The target is a HEAT repeat domain-containing protein from an Armatimonadota bacterium.

Target sequence: MSRQYIEGSGLSLERLTEGVPEDGRYYLLQDSKVVGVFDSQEEAQAAYHQLCLSYWNKMLVSEDPHARVKAARGLLRRNRTHRVALETLAAHGDPKERSYAAESLKRLDRQPPAAG

Starting minibinder sequence: MKEYEVQFLVVLSLHAEELLEGEGAEGIEEEFAARINTAGVDELLEAFARQIRRARAERGLPEVSPNEMASALASLREAYADFKRAREEDRRRQ

Computed backbone of the complex, before any changes:
Amino acid sequence: MSRQYIEGSGLSLERLTEGVPEDGRYYLLQDSKVVGVFDSQEEAQAAYHQLCLSYWNKMLVSEDPHARVKAARGLLRRNRTHRVALETLAAHGDPKERSYAAESLKRLDRQPPAAG
Amino acid sequence: MKEYEVQFLVVLSLHAEELLEGEGAEGIEEEFAARINTAGVDELLEAFARQIRRARAERGLPEVSPNEMASALASLREAYADFKRAREEDRRRQ
Repeated sequence: MSRQYIEGSGLSLERLTEGVPEDGRYYLLQDSKVVGVFDSQEEAQAAYHQLCLSYWNKMLVSEDPHARVKAARGLLRRNRTHRVALETLAAHGDPKERSYAAESLKRLDRQPPAAG
Repeated sequence: MKEYEVQFLVVLSLHAEELLEGEGAEGIEEEFAARINTAGVDELLEAFARQIRRARAERGLPEVSPNEMASALASLREAYADFKRAREEDRRRQ
């Protein structure tokens, strides 16, 4: 059974094909409560995705720098040019991540917005 | 290690961390550091997918979502193209 989750977030997406209930549907959970049930994997993934983005954005302003780094990694997986996430990694990432983020920010600052 | 190798390996590690649910991917990163200059992109991506599936199976984790894997592989393919361009530029300077 495929399960996706973010450790410590209270978010998970599960497909139950055996056990109870045995309906083959996708269950989206938040804080141990079912917040969505989907027949379509694509709809389930999209809804789960939006909750993950909300969670990561919330944790990006956490007082705990370790939580901010985890959020930055999640955001950068989906958007490699996310500035605040790169800044977070430059400040608190491991040595390779700091180097990556510094170079990425430098490249980002050299690319003026498209004129139109 | 060349800067452009670091750039690719960090992107690879970001995806591995997510697909392995928050644990670092240092073993996977180290294995791929040895391969990135000798393997083609398709070979690298297939090896990455196999390694993630193997690591999840060893930990008793459910199979990764096909959509999540495909998204990660697409991102890695783009990062590998950047790596190849940078490596070609570096080789021309030598």

All structures and binding effects described here are computational predictions, with no experimental measurement behind them.

The first variant, V10A, shortens a valine in binder helix 1 that rests against target K96 and Y100. Predicted affinity falls sharply. No reliable binding pose emerges, probably because alanine is too small to cover the nonpolar parts of these side chains.

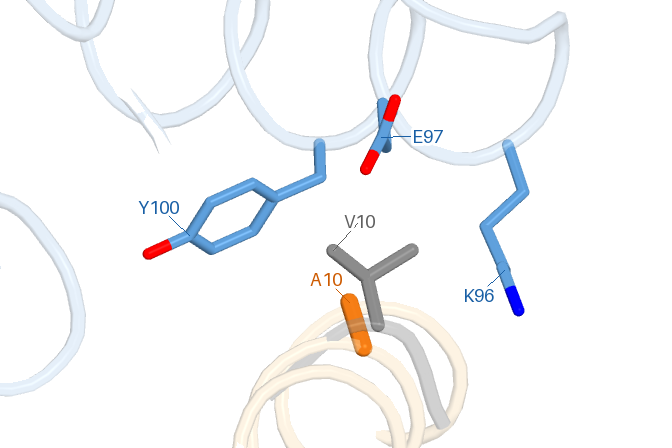
V10A near target K96, E97 and Y100, with the old side chain in gray, the new one in orange and target residues in blue. In every panel, a dashed line is a polar contact in that particular model; a bond that most other predictions lack is treated as absent in the text.

S75E replaces a serine in binder helix 4 that grazes target R77. Predicted binding is reduced. The glutamate only brushes target R77 and R80, forming no salt bridge, and these contacts do not explain the loss.

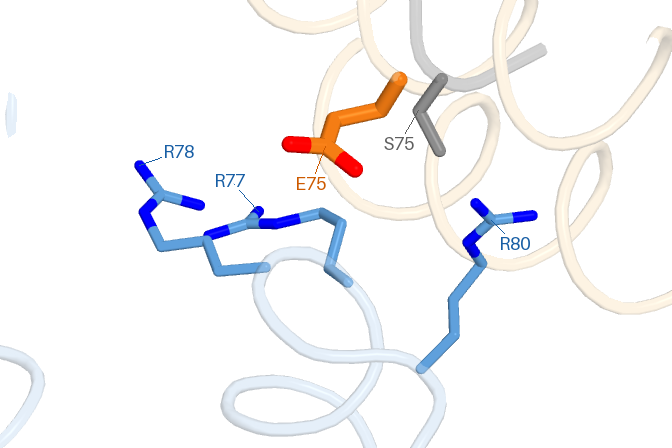
S75E beside target R77, R78 and R80.

E78R and D82M together alter binder helix 4, where E78 lightly touches target R80 and D82 forms a salt bridge with it. The pair comes out far behind in the prediction, with no dependable pose. Removing two negative charges and adding a positive one near an arginine is a plausible cause, though neither mutation is tested alone.

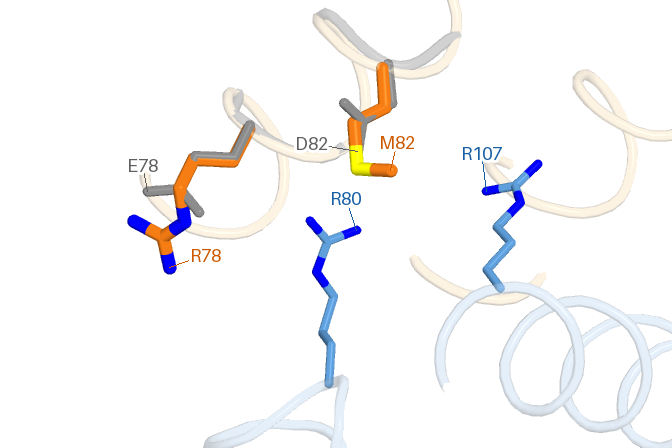
E78R and D82M laid onto the earlier design's pose, with target R80 and R107.

V41A, in binder helix 3, is combined with N67F, in helix 4. Neither original residue has a lasting contact with the target. Predicted binding is improved, and this variant becomes the working design. A41 makes no steady contact either, but F67 lies against target Q41, E42 and Q45. Binder E68 also gains packing on target Q4, while binder P62 loses it on target S2. The ring may help by burying more surface, but its effect cannot be separated from that of V41A.

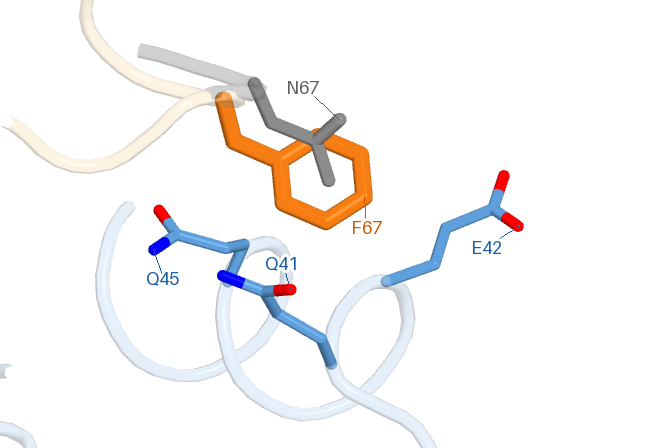
N67F with target Q41, E42 and Q45.

S65D changes a binder loop serine that skims target S2, Q4, Q41 and Q45. Predicted affinity rises, and the mutation joins the working design. D65 hydrogen-bonds to target S2 and packs against Q4, while binder E21 gains a hydrogen bond to target Y5. The short carboxylate appears to anchor the loop to the target's N-terminal strand.

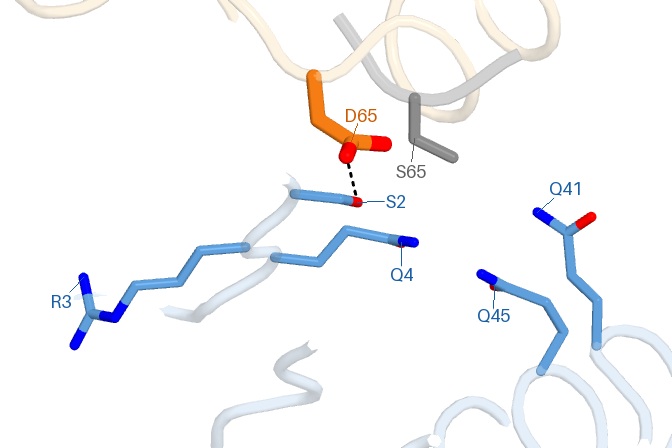
S65D among target S2, R3, Q4, Q41 and Q45.

V6T adds a hydroxyl to a residue in binder helix 1 that makes only slight contact with target K96. Predicted binding is essentially unchanged, and the working design keeps valine. The similarly shaped threonine touches K96 just as lightly, suggesting that little depends on polarity here.

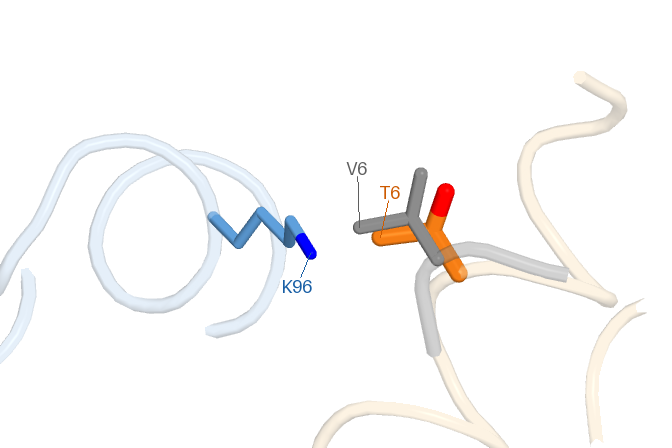
V6T next to target K96.

D65H replaces the binder loop aspartate that hydrogen-bonds to target S2 and rests on Q4. Predicted binding is much weaker. Histidine lies against target S2, R3 and Q4, but the hydrogen bond to S2 is gone, as is the one between binder E21 and target Y5. General packing seems a poor substitute for these polar links.

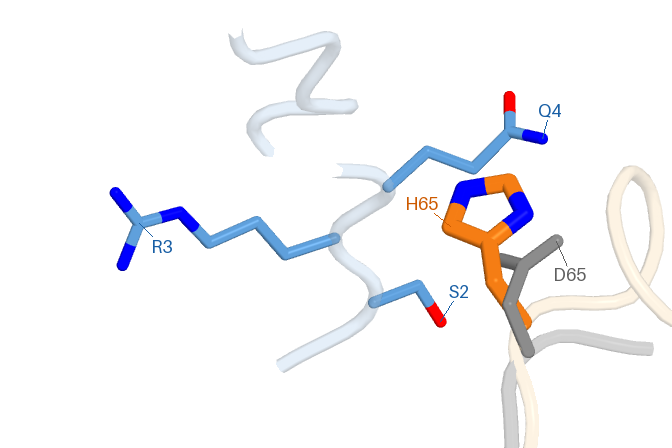
D65H with target S2, R3 and Q4.

E89D shortens a glutamate in binder helix 4 that has no persistent target contact. The prediction is about level with the working design, which stays as it is. Aspartate likewise makes no steady contact, consistent with a position outside the interface.

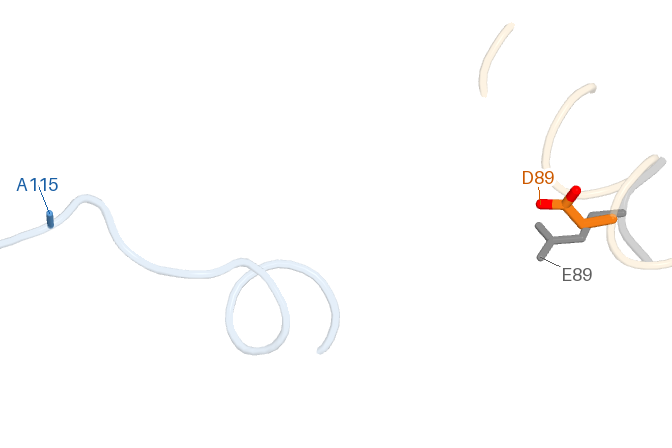
E89D shown with target A115.

E18K reverses the charge of a residue in binder helix 1 that packs against target R77 and forms a salt bridge with it. The variant comes out ahead in the prediction and becomes the working design. Lysine keeps the packing on R77 and hydrogen-bonds to the backbone of target Y5. Its long chain may allow it to lie along the arginine while its amine reaches the strand, apparently outweighing the lost salt bridge.

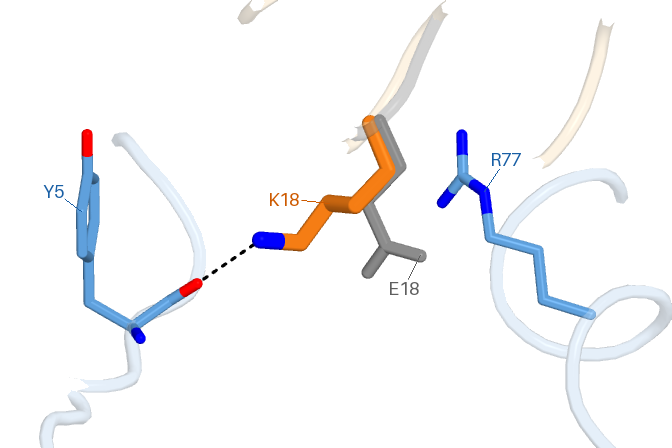
E18K with target Y5 and R77.

E3K reverses another charge in binder helix 1, where E3 forms a salt bridge with target R107 but also sits against the like-charged E103. Predicted affinity holds roughly steady, and the mutation is not adopted. K3 makes only glancing contact with E103, and binder Q7 loses its hydrogen bond to the backbone of target Y100. Relief from repulsion may offset the lost interactions.

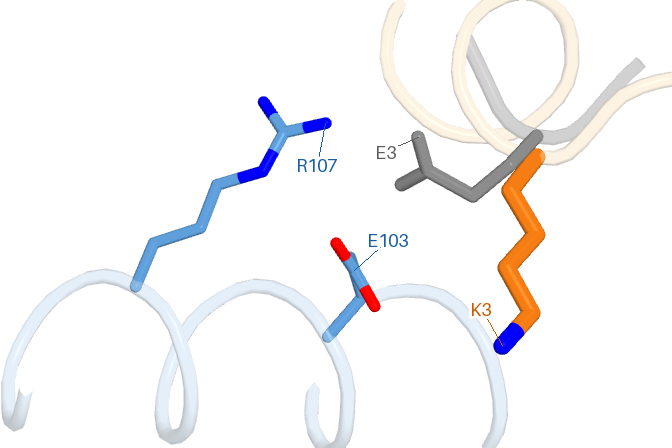
E3K near target E103 and R107.

E21Y places an aromatic ring in a binder loop, where the glutamate hydrogen-bonds to target Y5. Predicted affinity drops steeply. The tyrosine packs against Y5 without that bond, and binder F67 gains contact with target Q41. The added packing apparently cannot replace what the carboxylate provides.

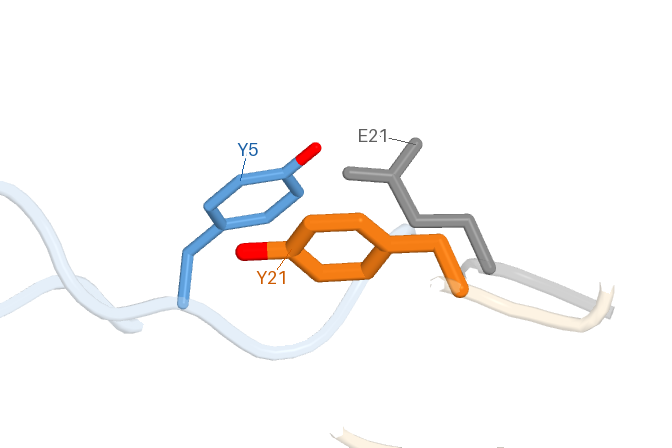
E21Y beside target Y5.

M1F changes the binder's N-terminal methionine, which has no stable contact with the target. The mutation is expected to hurt binding. Phenylalanine merely grazes target K96, and the contacts offer no clear reason for the decline.

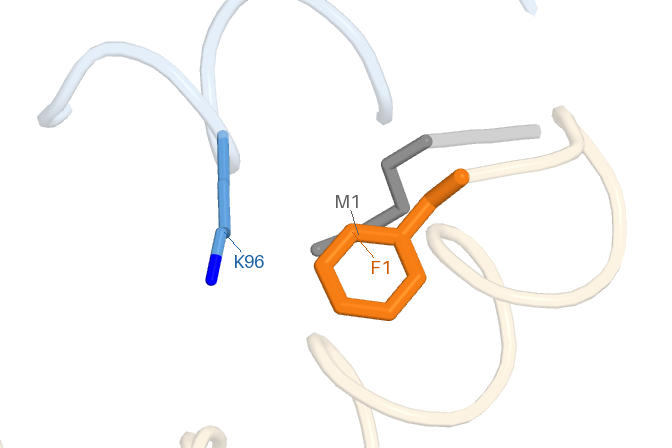
M1F near target K96.

V10F enlarges the valine in binder helix 1 that sits against target K96 and Y100. Predicted binding is greatly reduced. The ring contacts target E97 and Y100 in place of K96 and Y100. Binder E3 gains packing on target R107, and binder L14 on L76 and R77. However, binder V11 loses contact with target Y100, and the hydrogen bonds involving binder Q7 and the L14 backbone disappear. The bulky ring probably displaces the helix. Given the alanine result, this site seems to need a side chain close to valine in size.

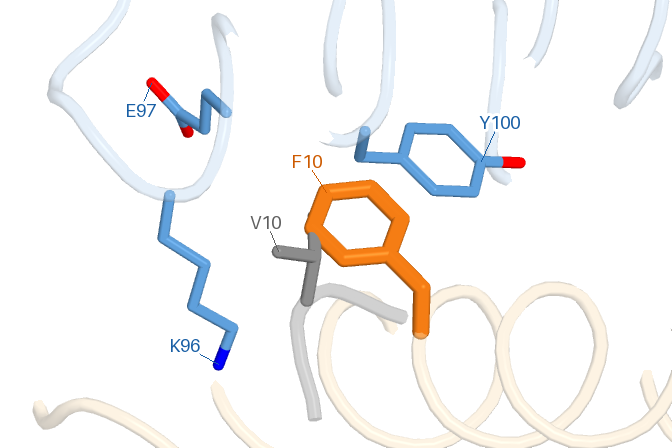
V10F with target K96, E97 and Y100.

L14Y is paired with E21F. In helix 1, binder L14 packs against target R73 and hydrogen-bonds through its backbone to R77, while binder E21 hydrogen-bonds to target Y5. Predicted binding is far weaker, and the complex cannot be modelled with confidence. Tyrosine may crowd position 14, and phenylalanine cannot supply the glutamate's hydrogen bond, but the two effects are not separated.

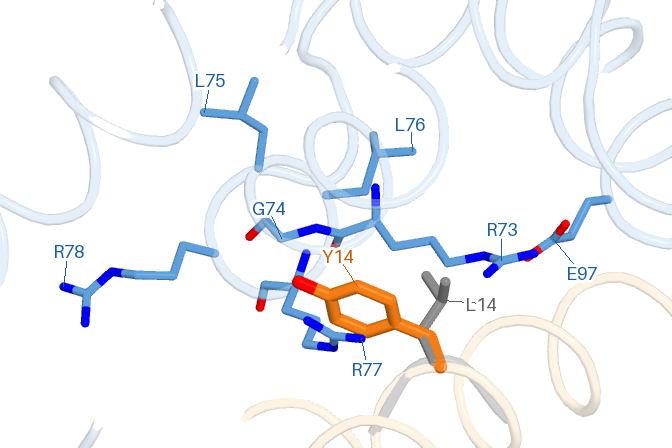
L14Y laid onto the earlier design's pose, with target R73 through R78 and E97.

Q7V replaces a glutamine in binder helix 1 that lies on target Y100 and hydrogen-bonds to its backbone. Predicted affinity falls substantially. No trustworthy pose is found, likely because valine has neither the reach nor the amide of glutamine. Since E3K loses the same hydrogen bond at little net cost, lost packing may matter as well.

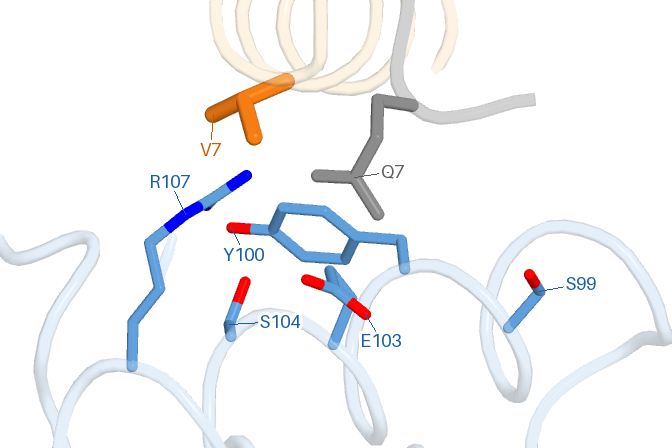
Q7V among target S99, Y100, E103, S104 and R107.

K18L and D65Y alter two binder residues that contact the target's N-terminal strand. K18 hydrogen-bonds to the backbone of target Y5 and rests on R77, while D65 now hydrogen-bonds to target S2 and Q4 and packs against R3 and Q4. This variant comes out well behind in the prediction. L18 retains only the packing on R77, Y65 packs only on S2, and binder V11 loses contact with target R80. The lost hydrogen bonds are a likely cause, although each mutation's share is unknown.

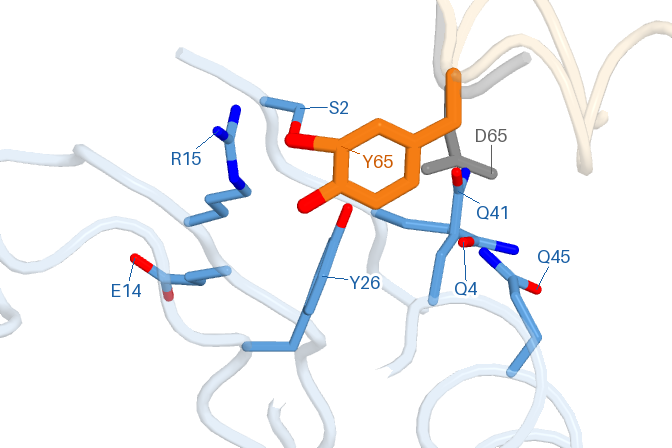
D65Y with the old binder laid onto the new pose, showing target S2, Q4, E14, R15, Y26, Q41 and Q45.

L14V is combined with E29I. Binder L14 contacts target R73 and, through its backbone, R77, while E29 in binder helix 2 lies against target K96 and forms a salt bridge with it. The pair is expected to hurt binding severely, and it yields no reliable pose. Valine may be too short to reach R73, and isoleucine cannot pair with the lysine's charge. Either or both could be responsible.

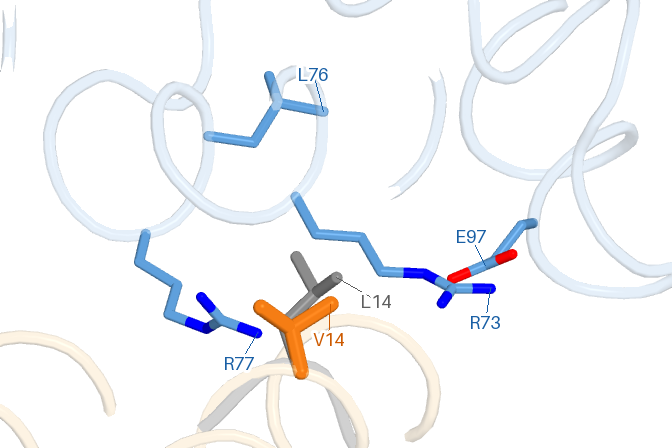
L14V laid onto the earlier design's pose, with target R73, L76, R77 and E97.

The best design overall carries V41A, N67F, S65D and E18K. Its predicted binding is much stronger than that of the starting design, and its interface is modelled with confidence.

Final sequence: MKEYEVQFLVVLSLHAEKLLEGEGAEGIEEEFAARINTAGADELLEAFARQIRRARAERGLPEVDPFEMASALASLREAYADFKRAREEDRRRQ

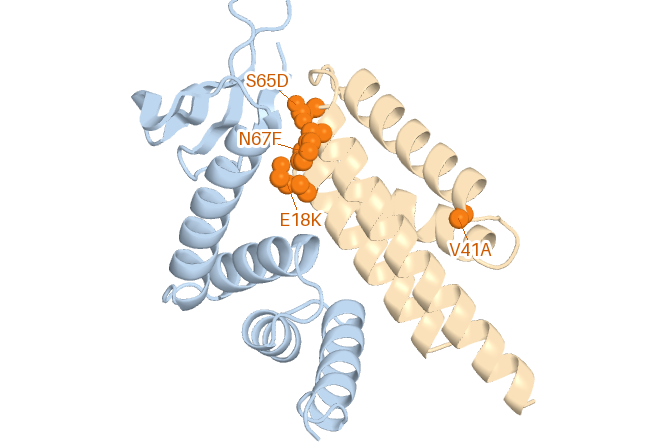
The final complex, with the target in pale blue, the binder in pale orange and side chains that differ from the start as orange spheres.

Against this target, the predictions favor a closely fitted binder helix 1, with glutamine at position 7 against target Y100 and a valine-sized side chain at 10 against K96 and Y100. Leucine at 14, against target R73, is also worth keeping, though it is only changed alongside other mutations. Along the target's N-terminal strand, they favor hydrogen-bonding side chains: binder K18 and E21 for target Y5, and binder D65 for S2 and Q4. Binder F67 near target Q45 belongs to a favorable pair of mutations. The acidic binder residues E29 and D82 complement target K96 and R80, although the evidence for each also comes from double mutations.

Binder positions 3, 6 and 89 tolerate the substitutions tried, with no predicted gain. The predictions argue against making position 10 much smaller or larger, placing valine at 7, and introducing phenylalanine at 1 or glutamate at 75. They also disfavor trading the hydrogen bonds at 21 and 65 for aromatic packing.